Mutating a nanobody against a beta-lactamase superfamily protein

The target is a beta-lactamase superfamily domain-containing protein from Clostridiaceae.

Target sequence: MKKEKGKKVSFVTDTRPNKALEDFSLNSHILYCEGTYGDDIDIDKAVKNKHMTFREAANFALNGRVKKLVLTHLGTALINPDEYLHNATEVFQNTVIGEDRLYINLNFSD

Starting nanobody, numbered sequentially along its chain: QVQLQESGGGTVQPGGSLKLSCSAAPELAYFLQVMGWFRQAPGQEREFVAGIRLYRGDTYYADSVKGRFTISRDNAMNAVYLQMNSVKAEDTAVYYCAASPKPYVRRGEGSYHYWGQGTQVTVSS

In silico complex, binder last:
């Protein structure tokens, strides 16, 4: 296994954002964060179900000074996540949506 | 449901001071990006008073209150404050707290998604 010196990768899923998790993720090169809900209208659902909206994940990434945000663990009702990506990118520009196809391709491009 | 709670309104003499407070639920700390104050005098349109970007701390003021009013935030309390100094009769109004998940302070009331119920400030001579 090859270790890359000085790179931090963090995973934050199945949770609400908070200060302790923000500190845990501080200065990550890549943050994989849940984006269960794409639309801001679902904020009450995110709070109730202990998940995050795209906007919340982006604010979390911004405050944590991460280099890149990858939205993952998308809700099953979120058919077209690209439709809502702007809710994240207007807060934290370097945000992408994580998909199964993306991860497979990364394994072969080393 | 997002709720904003205002407090601190009341009667103050011209030249006096008053401090307004507005708080949002702590679980919304990563959702709301901007908070601010609007005011409405009888028969007038609701007008922008002051706004703050919650994470960056940038502040914005209507020209009519610059140098007299100060907006500030307490991140630990999820609250914003409006310190009103050197108040004038024209400052008499209902003051409304407003909040938005959008990352920029806007001066138009239509850009704000969440509102308090309002608190009366009366400047009486």
């Amino acid at each position: 296994m090859k270790k890359e010196k000085g790179k931090k990768v963090s995973f934050v899923t199945d949770t609400r954002p908070n200060k302790a998790l923000e500190d845990f993720s501080l200065n990550s090169h890549i943050l994989y964060c849940e984006g269960t809900y794409g639309d801001d209208i679902d904020i009450d659902k995110a709070v109730k179900n202990k998940h995050m909206t795209f906007r919340e994940a982006a604010n979390f990434a911004l405050n944590g000074r991460v280099k890149k945000l990858v939205l993952t663990h998308l809700g099953t009702a979120l058919i077209n996540p690209d439709e809502y990506l702007h809710n994240a990118t207007e807060v934290f520009q370097n945000t992408v949506i994580g998909e199964d196809r993306l991860y497979i391709n990364l394994n072969f491009s080393d | 449901q997002v709720q904003l709670q205002e407090s601190g309104g009341g009667t103050v003499q011209p030249g006096g001071s008053l401090k307004l407070s507005c708080s949002a639920a702590p679980e919304l700390a990563y959702f709301l990006q901007v908070m601010g104050w609007f005011r409405q005098a009888p028969g007038q349109e609701r007008e922008f008073v002051a706004g703050i970007r919650l994470y960056r701390g940038d502040t914005y003021y209507a020209d009519s209150v610059k140098g007299r009013f100060t907006i500030s935030r307490d991140n630990a309390m999820n609250a914003v404050y409006l310190q009103m100094n050197s108040v004038k009769a024209e400052d008499t109004a209902v003051y409304y707290c407003a909040a938005s998940p959008k990352p920029y302070v806007r001066r138009g009331e239509g850009s704000y998604h969440y509102w308090g119920q309002g608190t009366q400030v009366t400047v009486s001579s």

All structures here are computer models, and the effects on binding are predicted from them, not measured.

1. The first candidate introduces L28I into CDR1 of the starting nanobody, and is predicted to be very harmful relative to this parent, the term for the best design so far. The binder's leucine rests against I43 in a target helix, but with isoleucine no reliable binding arrangement emerges. The two side chains are equal in size and similarly hydrophobic, so the likely difficulty is shape: isoleucine branches right beside the backbone.

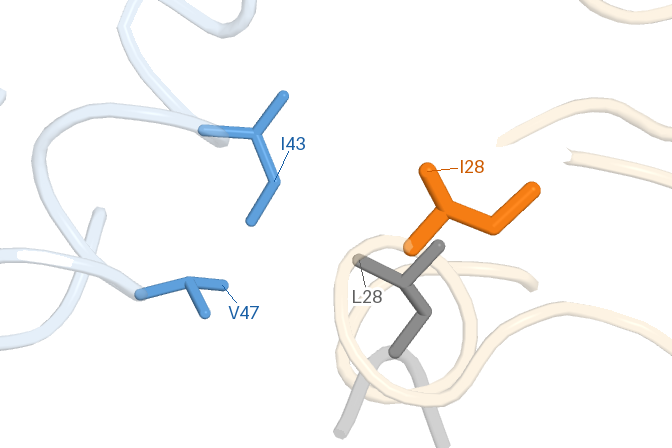
L28I laid onto the parent's pose, with the old side chain in gray, the new one in orange and target residues I43 and V47 in blue. In every panel, a dashed line is a polar contact in that particular model; the text goes by what most predictions agree on, which may be fewer bonds.

2. P101A, in CDR3, is predicted to be harmless, with no real gain, so the parent stays. Proline lies against target R55 and hydrogen-bonds to it through the backbone, whereas alanine only grazes target I43. The nanobody shifts, and its E27, L28 and Y30 lose contacts with target R16, I43 and N18, respectively. In return, binder Q33 gains hydrogen bonds to target D40 and R55, which may offset the losses.

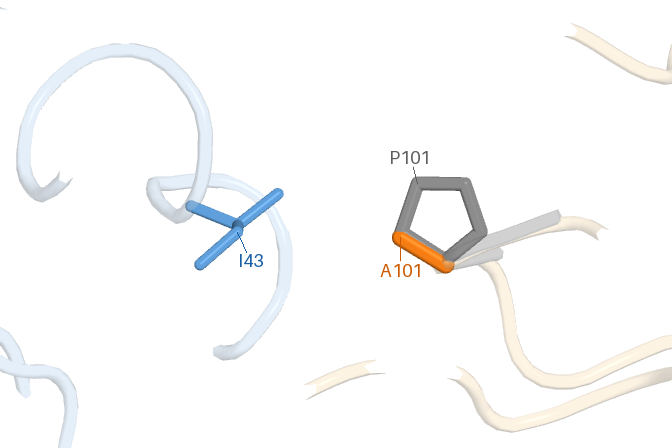
P101A beside target I43, with the parent laid onto the new pose.

3. The CDR1 mutation Y30K is predicted to be severely harmful. The parent's tyrosine nestles among target P17, N18, E22, E56, N59 and F60. It hydrogen-bonds to E22 and the backbone of N18, while its own backbone bonds to N59. The lysine candidate cannot be placed with confidence. A positive charge might seem suited to the two glutamates, but it apparently cannot substitute for a flat ring tipped with a hydroxyl.

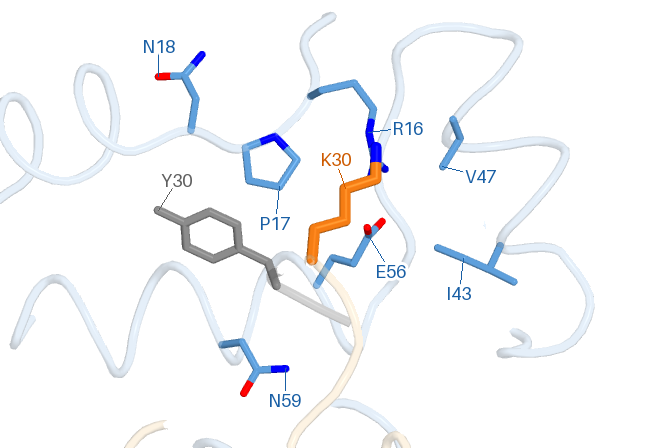
Y30K laid onto the parent's pose, near target residues including P17, N18, E56 and N59.

4. Replacing the CDR1 leucine with tyrosine, L28Y, is predicted to be helpful. Leucine touches only target I43. Tyrosine keeps that contact, extends to target V47 and forms a hydrogen bond with target D44. This helix presents two hydrophobic side chains beside an acid, a surface that plausibly favors a ring carrying a hydrogen-bond donor. The candidate becomes the parent.

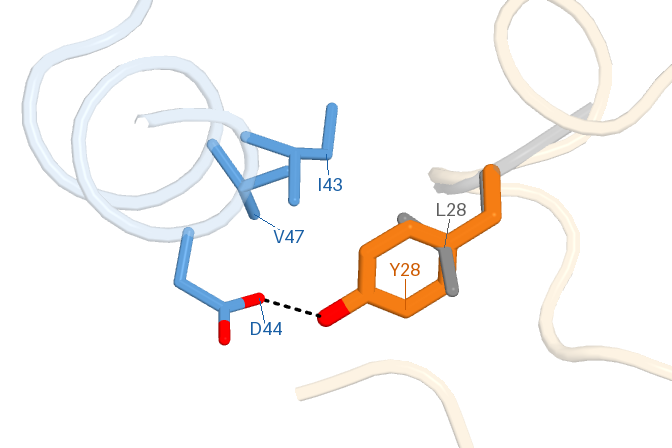
L28Y with target I43, D44 and V47.

5. In CDR2, Y55F is predicted to be harmless but offers no advantage, and it is not kept. In the current parent, binder Y55 leans on target L62, while phenylalanine makes only glancing contact with target N59, L62 and N63. Neither the hydroxyl nor the closer packing seems to contribute much.

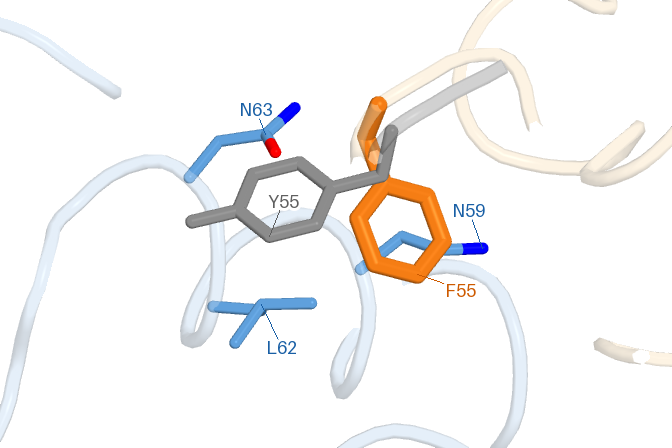
Y55F with target N59, L62 and N63.

6. The prediction for Y55R is also neutral, leaving the parent in place. The binder's new arginine lies along target N59 and N63, where the tyrosine meets target L62. A long polar side chain is a reasonable neighbor for two asparagines, but the exchange of contacts appears to be roughly even.

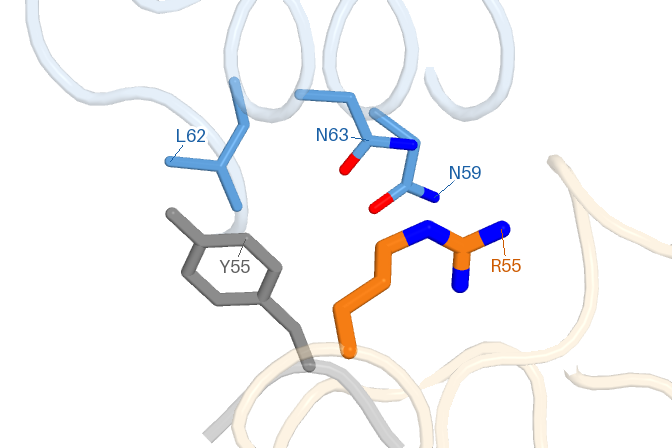
Y55R alongside target N59, L62 and N63.

7. Y30N, in CDR1, is predicted to be harmful. Asparagine retains the backbone hydrogen bond to target N59 and still touches target P17 and E56. It gives up packing against target N18, N59 and F60, along with the hydrogen bonds to N18 and E22. Its amide can form such bonds, but the side chain is probably too short to reach these partners.

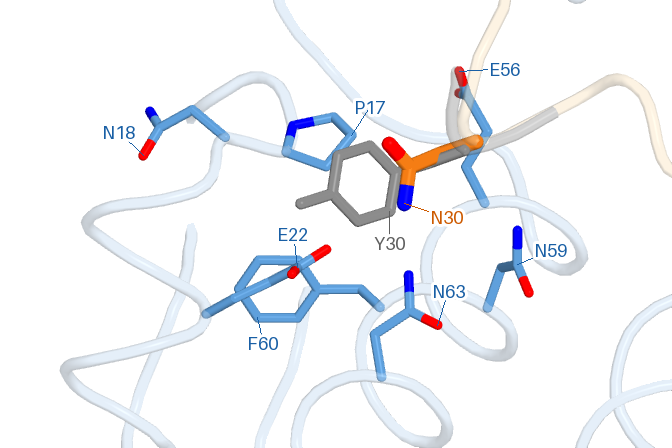
Y30N among target residues including P17, N18, E22, E56 and N59.

8. A candidate carrying Q33K in CDR1 is predicted to suffer a harmful effect. In the parent, glutamine rests against target N59; lysine does the same and adds a hydrogen bond to it. The contacts alone therefore do not explain the outcome. One possibility is that a positive charge is unwelcome near target R55.

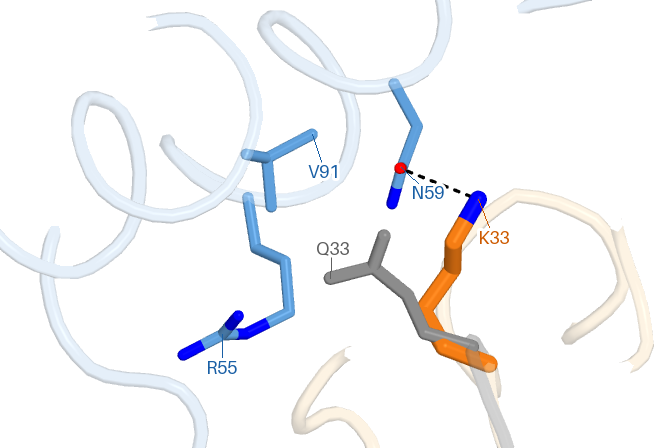
Q33K with target R55, N59 and V91.

9. Placing isoleucine at binder position 30, Y30I, is predicted to be highly harmful. The tyrosine's network around target N18, E22 and F60 gives way to a complex too uncertain to describe. Hydrophobic character alone seems insufficient here, since isoleucine has neither the reach of the ring nor a polar tip.

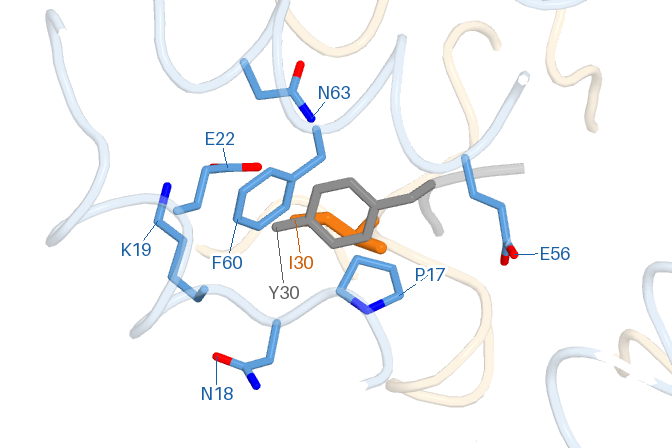
Y30I near target residues including P17, N18, E22, E56 and F60.

10. For Y30E, the predicted effect is strongly harmful, and no dependable pose is found. Glutamate would put a negative charge where tyrosine hydrogen-bonds to target E22 and lies against target E56. Repulsion from those acids may add to the cost of losing the ring.

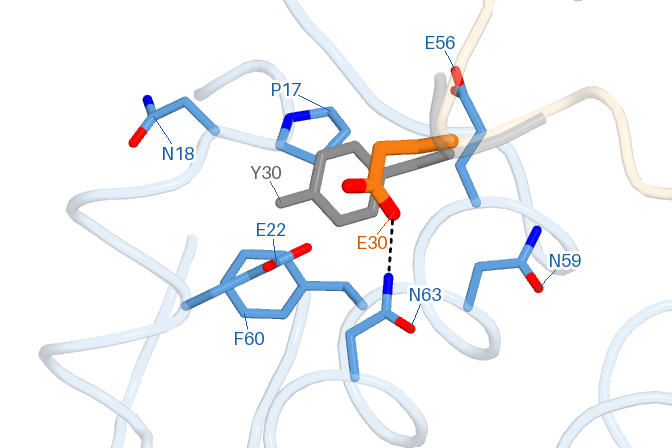
Y30E with surrounding target residues, including E22, E56, N59 and F60.

11. Enlarging a CDR1 ring with Y28W is predicted to be harmful. Tryptophan still covers target I43 and V47, but the hydrogen bond to target D44 disappears. Elsewhere, binder Y55 gains a hydrogen bond to the backbone of target L62, and binder P101 loses its packing against target R55. The comparison suggests that the tyrosine hydroxyl matters, although these other changes may contribute.

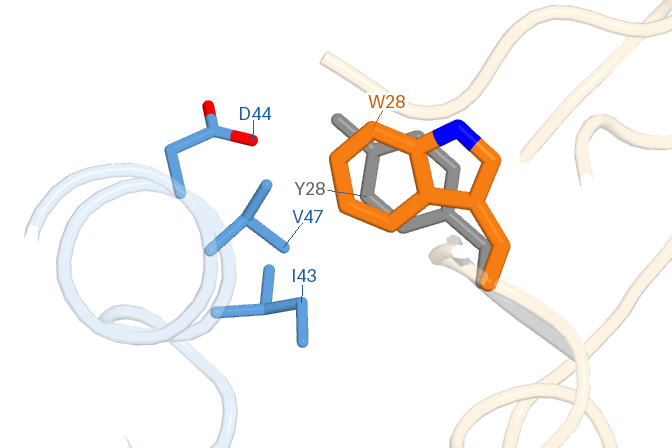
Y28W beside target I43, D44 and V47.

12. Y30V is predicted to be very harmful, and the nanobody's placement becomes uncertain. Valine is too small to span the tyrosine's site between target P17 and F60, and its side chain cannot hydrogen-bond to target E22. Like isoleucine, it also branches next to the backbone, which may disturb the shape of CDR1.

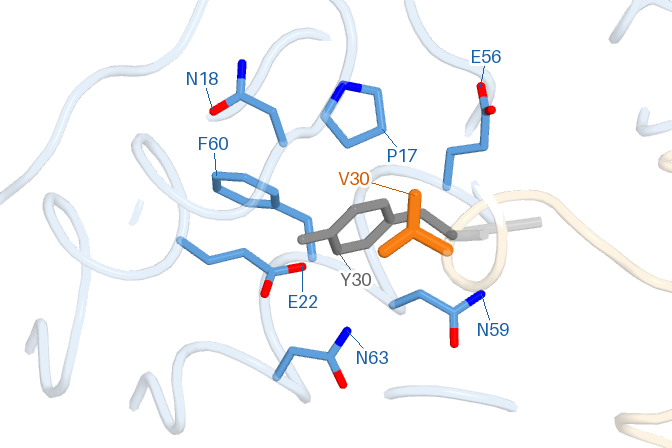
Y30V among target residues including P17, N18, E22 and F60.

13. Shortening a CDR1 side chain by one carbon, Q33N, is predicted to be helpful. The parent's glutamine simply touches target N59, whereas asparagine hydrogen-bonds to it. That bond cannot be the whole explanation, because lysine forms one too. A short, neutral amide may make it with less flexibility to surrender and no added charge near target R55. This candidate, carrying both Y28 and N33, becomes the parent.

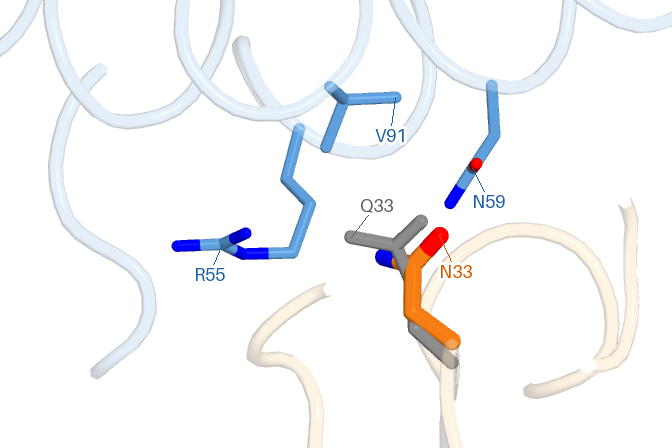
Q33N with target R55, N59 and V91.

14. The CDR3 mutation P101I is predicted to be harmless, though no better than the parent, and is set aside. Isoleucine preserves both the packing and the backbone hydrogen bond that proline makes with target R55, and it also reaches target D40. The added contact may be worth little because it pairs a hydrocarbon with a charged residue.

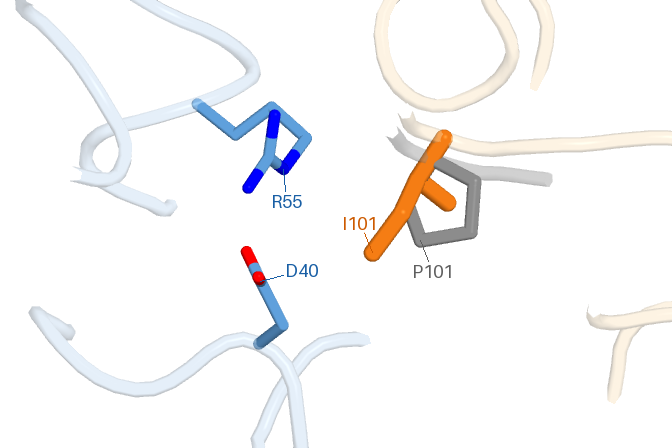
P101I with target D40 and R55.

15. L32I, in CDR1, is predicted to be harmful. Leucine only brushes target N59, and isoleucine makes no consistent contact, a difference too small to account for the result. The effect may be indirect, with the altered branching changing how the loop positions binder Y30, F31 and N33.

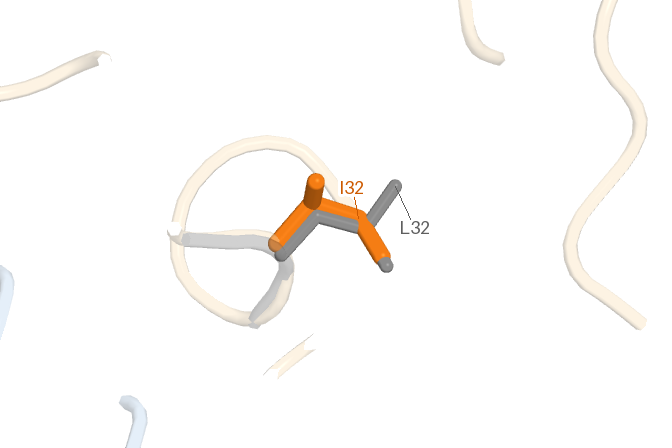
L32I, with no target residue close enough to be drawn.

16. Removing a side chain altogether with Y30G is predicted to be harmful. Of all the tyrosine's interactions, only the backbone hydrogen bond to target N59 survives. Yet glycine, like asparagine, costs its parent less than lysine, glutamate, isoleucine or valine does. This suggests that losing the ring is one penalty, and that charge or branching near the backbone adds another.

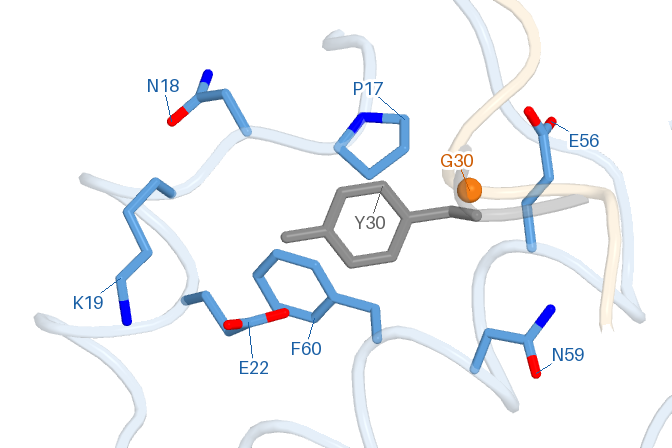
Y30G with target residues including P17, N18, E22, N59 and F60.

17. In CDR2, the glycine mutation Y55G is predicted to be harmless, without improving on the parent, which is retained. Binder Y55 now sits against target N59 and N63, while glycine has no lasting contact with the target. Since even the whole ring can go with little effect, these contacts appear dispensable.

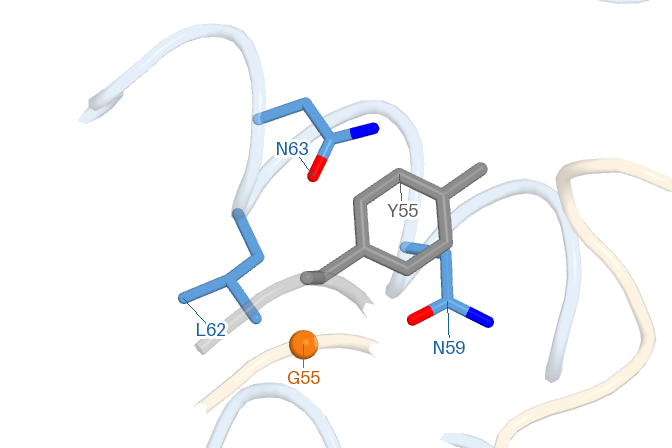
Y55G near target N59, L62 and N63.

18. F31D, in CDR1, is predicted to be severely harmful. Phenylalanine fits among target D40, I43, R55 and E56, but with aspartate the nanobody shifts and the new residue merely skims target K68. Binder Q1 loses its backbone hydrogen bond to target D44, and binder E27 and Y30 lose packing against target V47 and N18, respectively. A small acid probably fails to fill the ring's space while also repelling target D40 and E56.

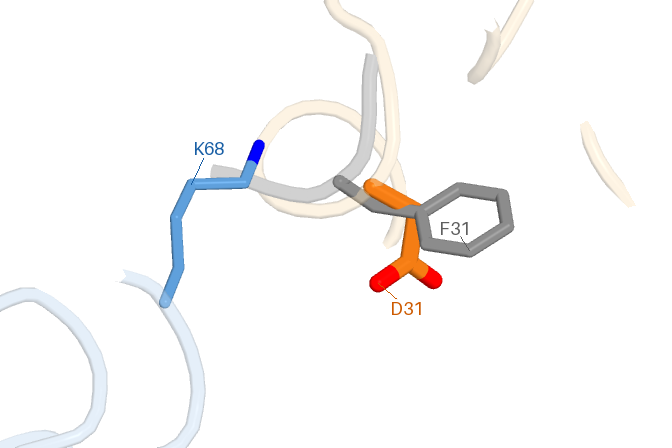
F31D beside target K68, with the parent laid onto the new pose.

19. The CDR2 mutation R56T is predicted to be neutral and is not carried forward. Binder R56 makes only faint contact with target L62 and V91, and threonine makes none that persists. The arginine has no salt bridge to the target to lose, which may explain why its charge and length matter so little.

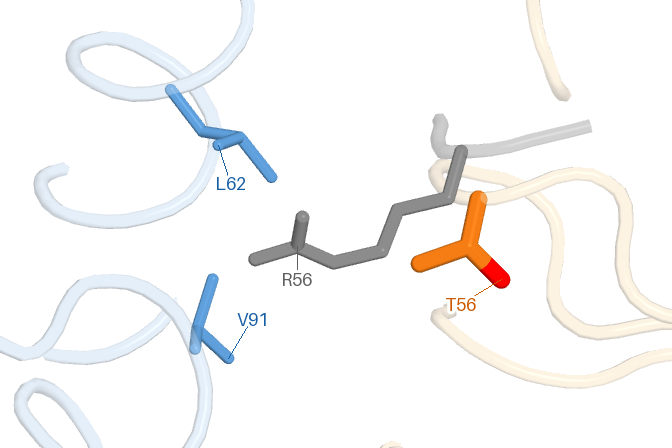
R56T with target L62 and V91.

The best design overall is candidate 13, which combines L28Y and Q33N. It is predicted to bind far better than the starting nanobody, and its interface is modelled with confidence.

Final nanobody: QVQLQESGGGTVQPGGSLKLSCSAAPEYAYFLNVMGWFRQAPGQEREFVAGIRLYRGDTYYADSVKGRFTISRDNAMNAVYLQMNSVKAEDTAVYYCAASPKPYVRRGEGSYHYWGQGTQVTVSS

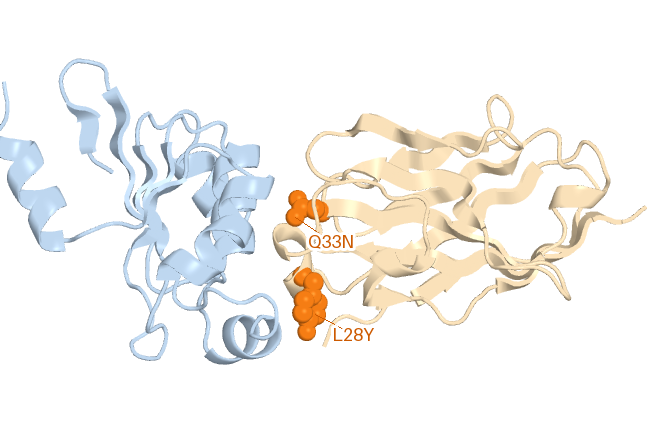
The final complex, with the target in pale blue, the binder in pale orange and the side chains changed by L28Y and Q33N as orange spheres.

Against this target, the predictions favor an interface built around three aromatic residues in CDR1. Binder position 30 calls for tyrosine, whose ring lies among target P17, E56 and F60 and which hydrogen-bonds to target N18 and E22; every replacement tried is predicted to be harmful. Position 28 also does best with tyrosine, covering target I43 and V47 while bonding to D44. Phenylalanine at position 31 fills the space among target D40, I43, R55 and E56, although aspartate is the only alternative examined. Beside these rings, the predictions prefer leucine at binder position 32 and a short, neutral asparagine at 33, facing target N59.

In CDR3, either proline or isoleucine at position 101 maintains the backbone bond to target R55. The model also shows a salt bridge from binder K102 to target E90, and contacts from binder Q1, E27 and P103, but their importance is untested. Binder positions 55 and 56 in CDR2 tolerate the changes tried and gain nothing from them.

The predictions argue against charged side chains at binder positions 30, 31 and 33, and against branching next to the backbone at 28, 30 and 32. They also disfavor shrinking residue 30, or giving residue 28 a larger ring at the expense of its hydrogen bond to target D44.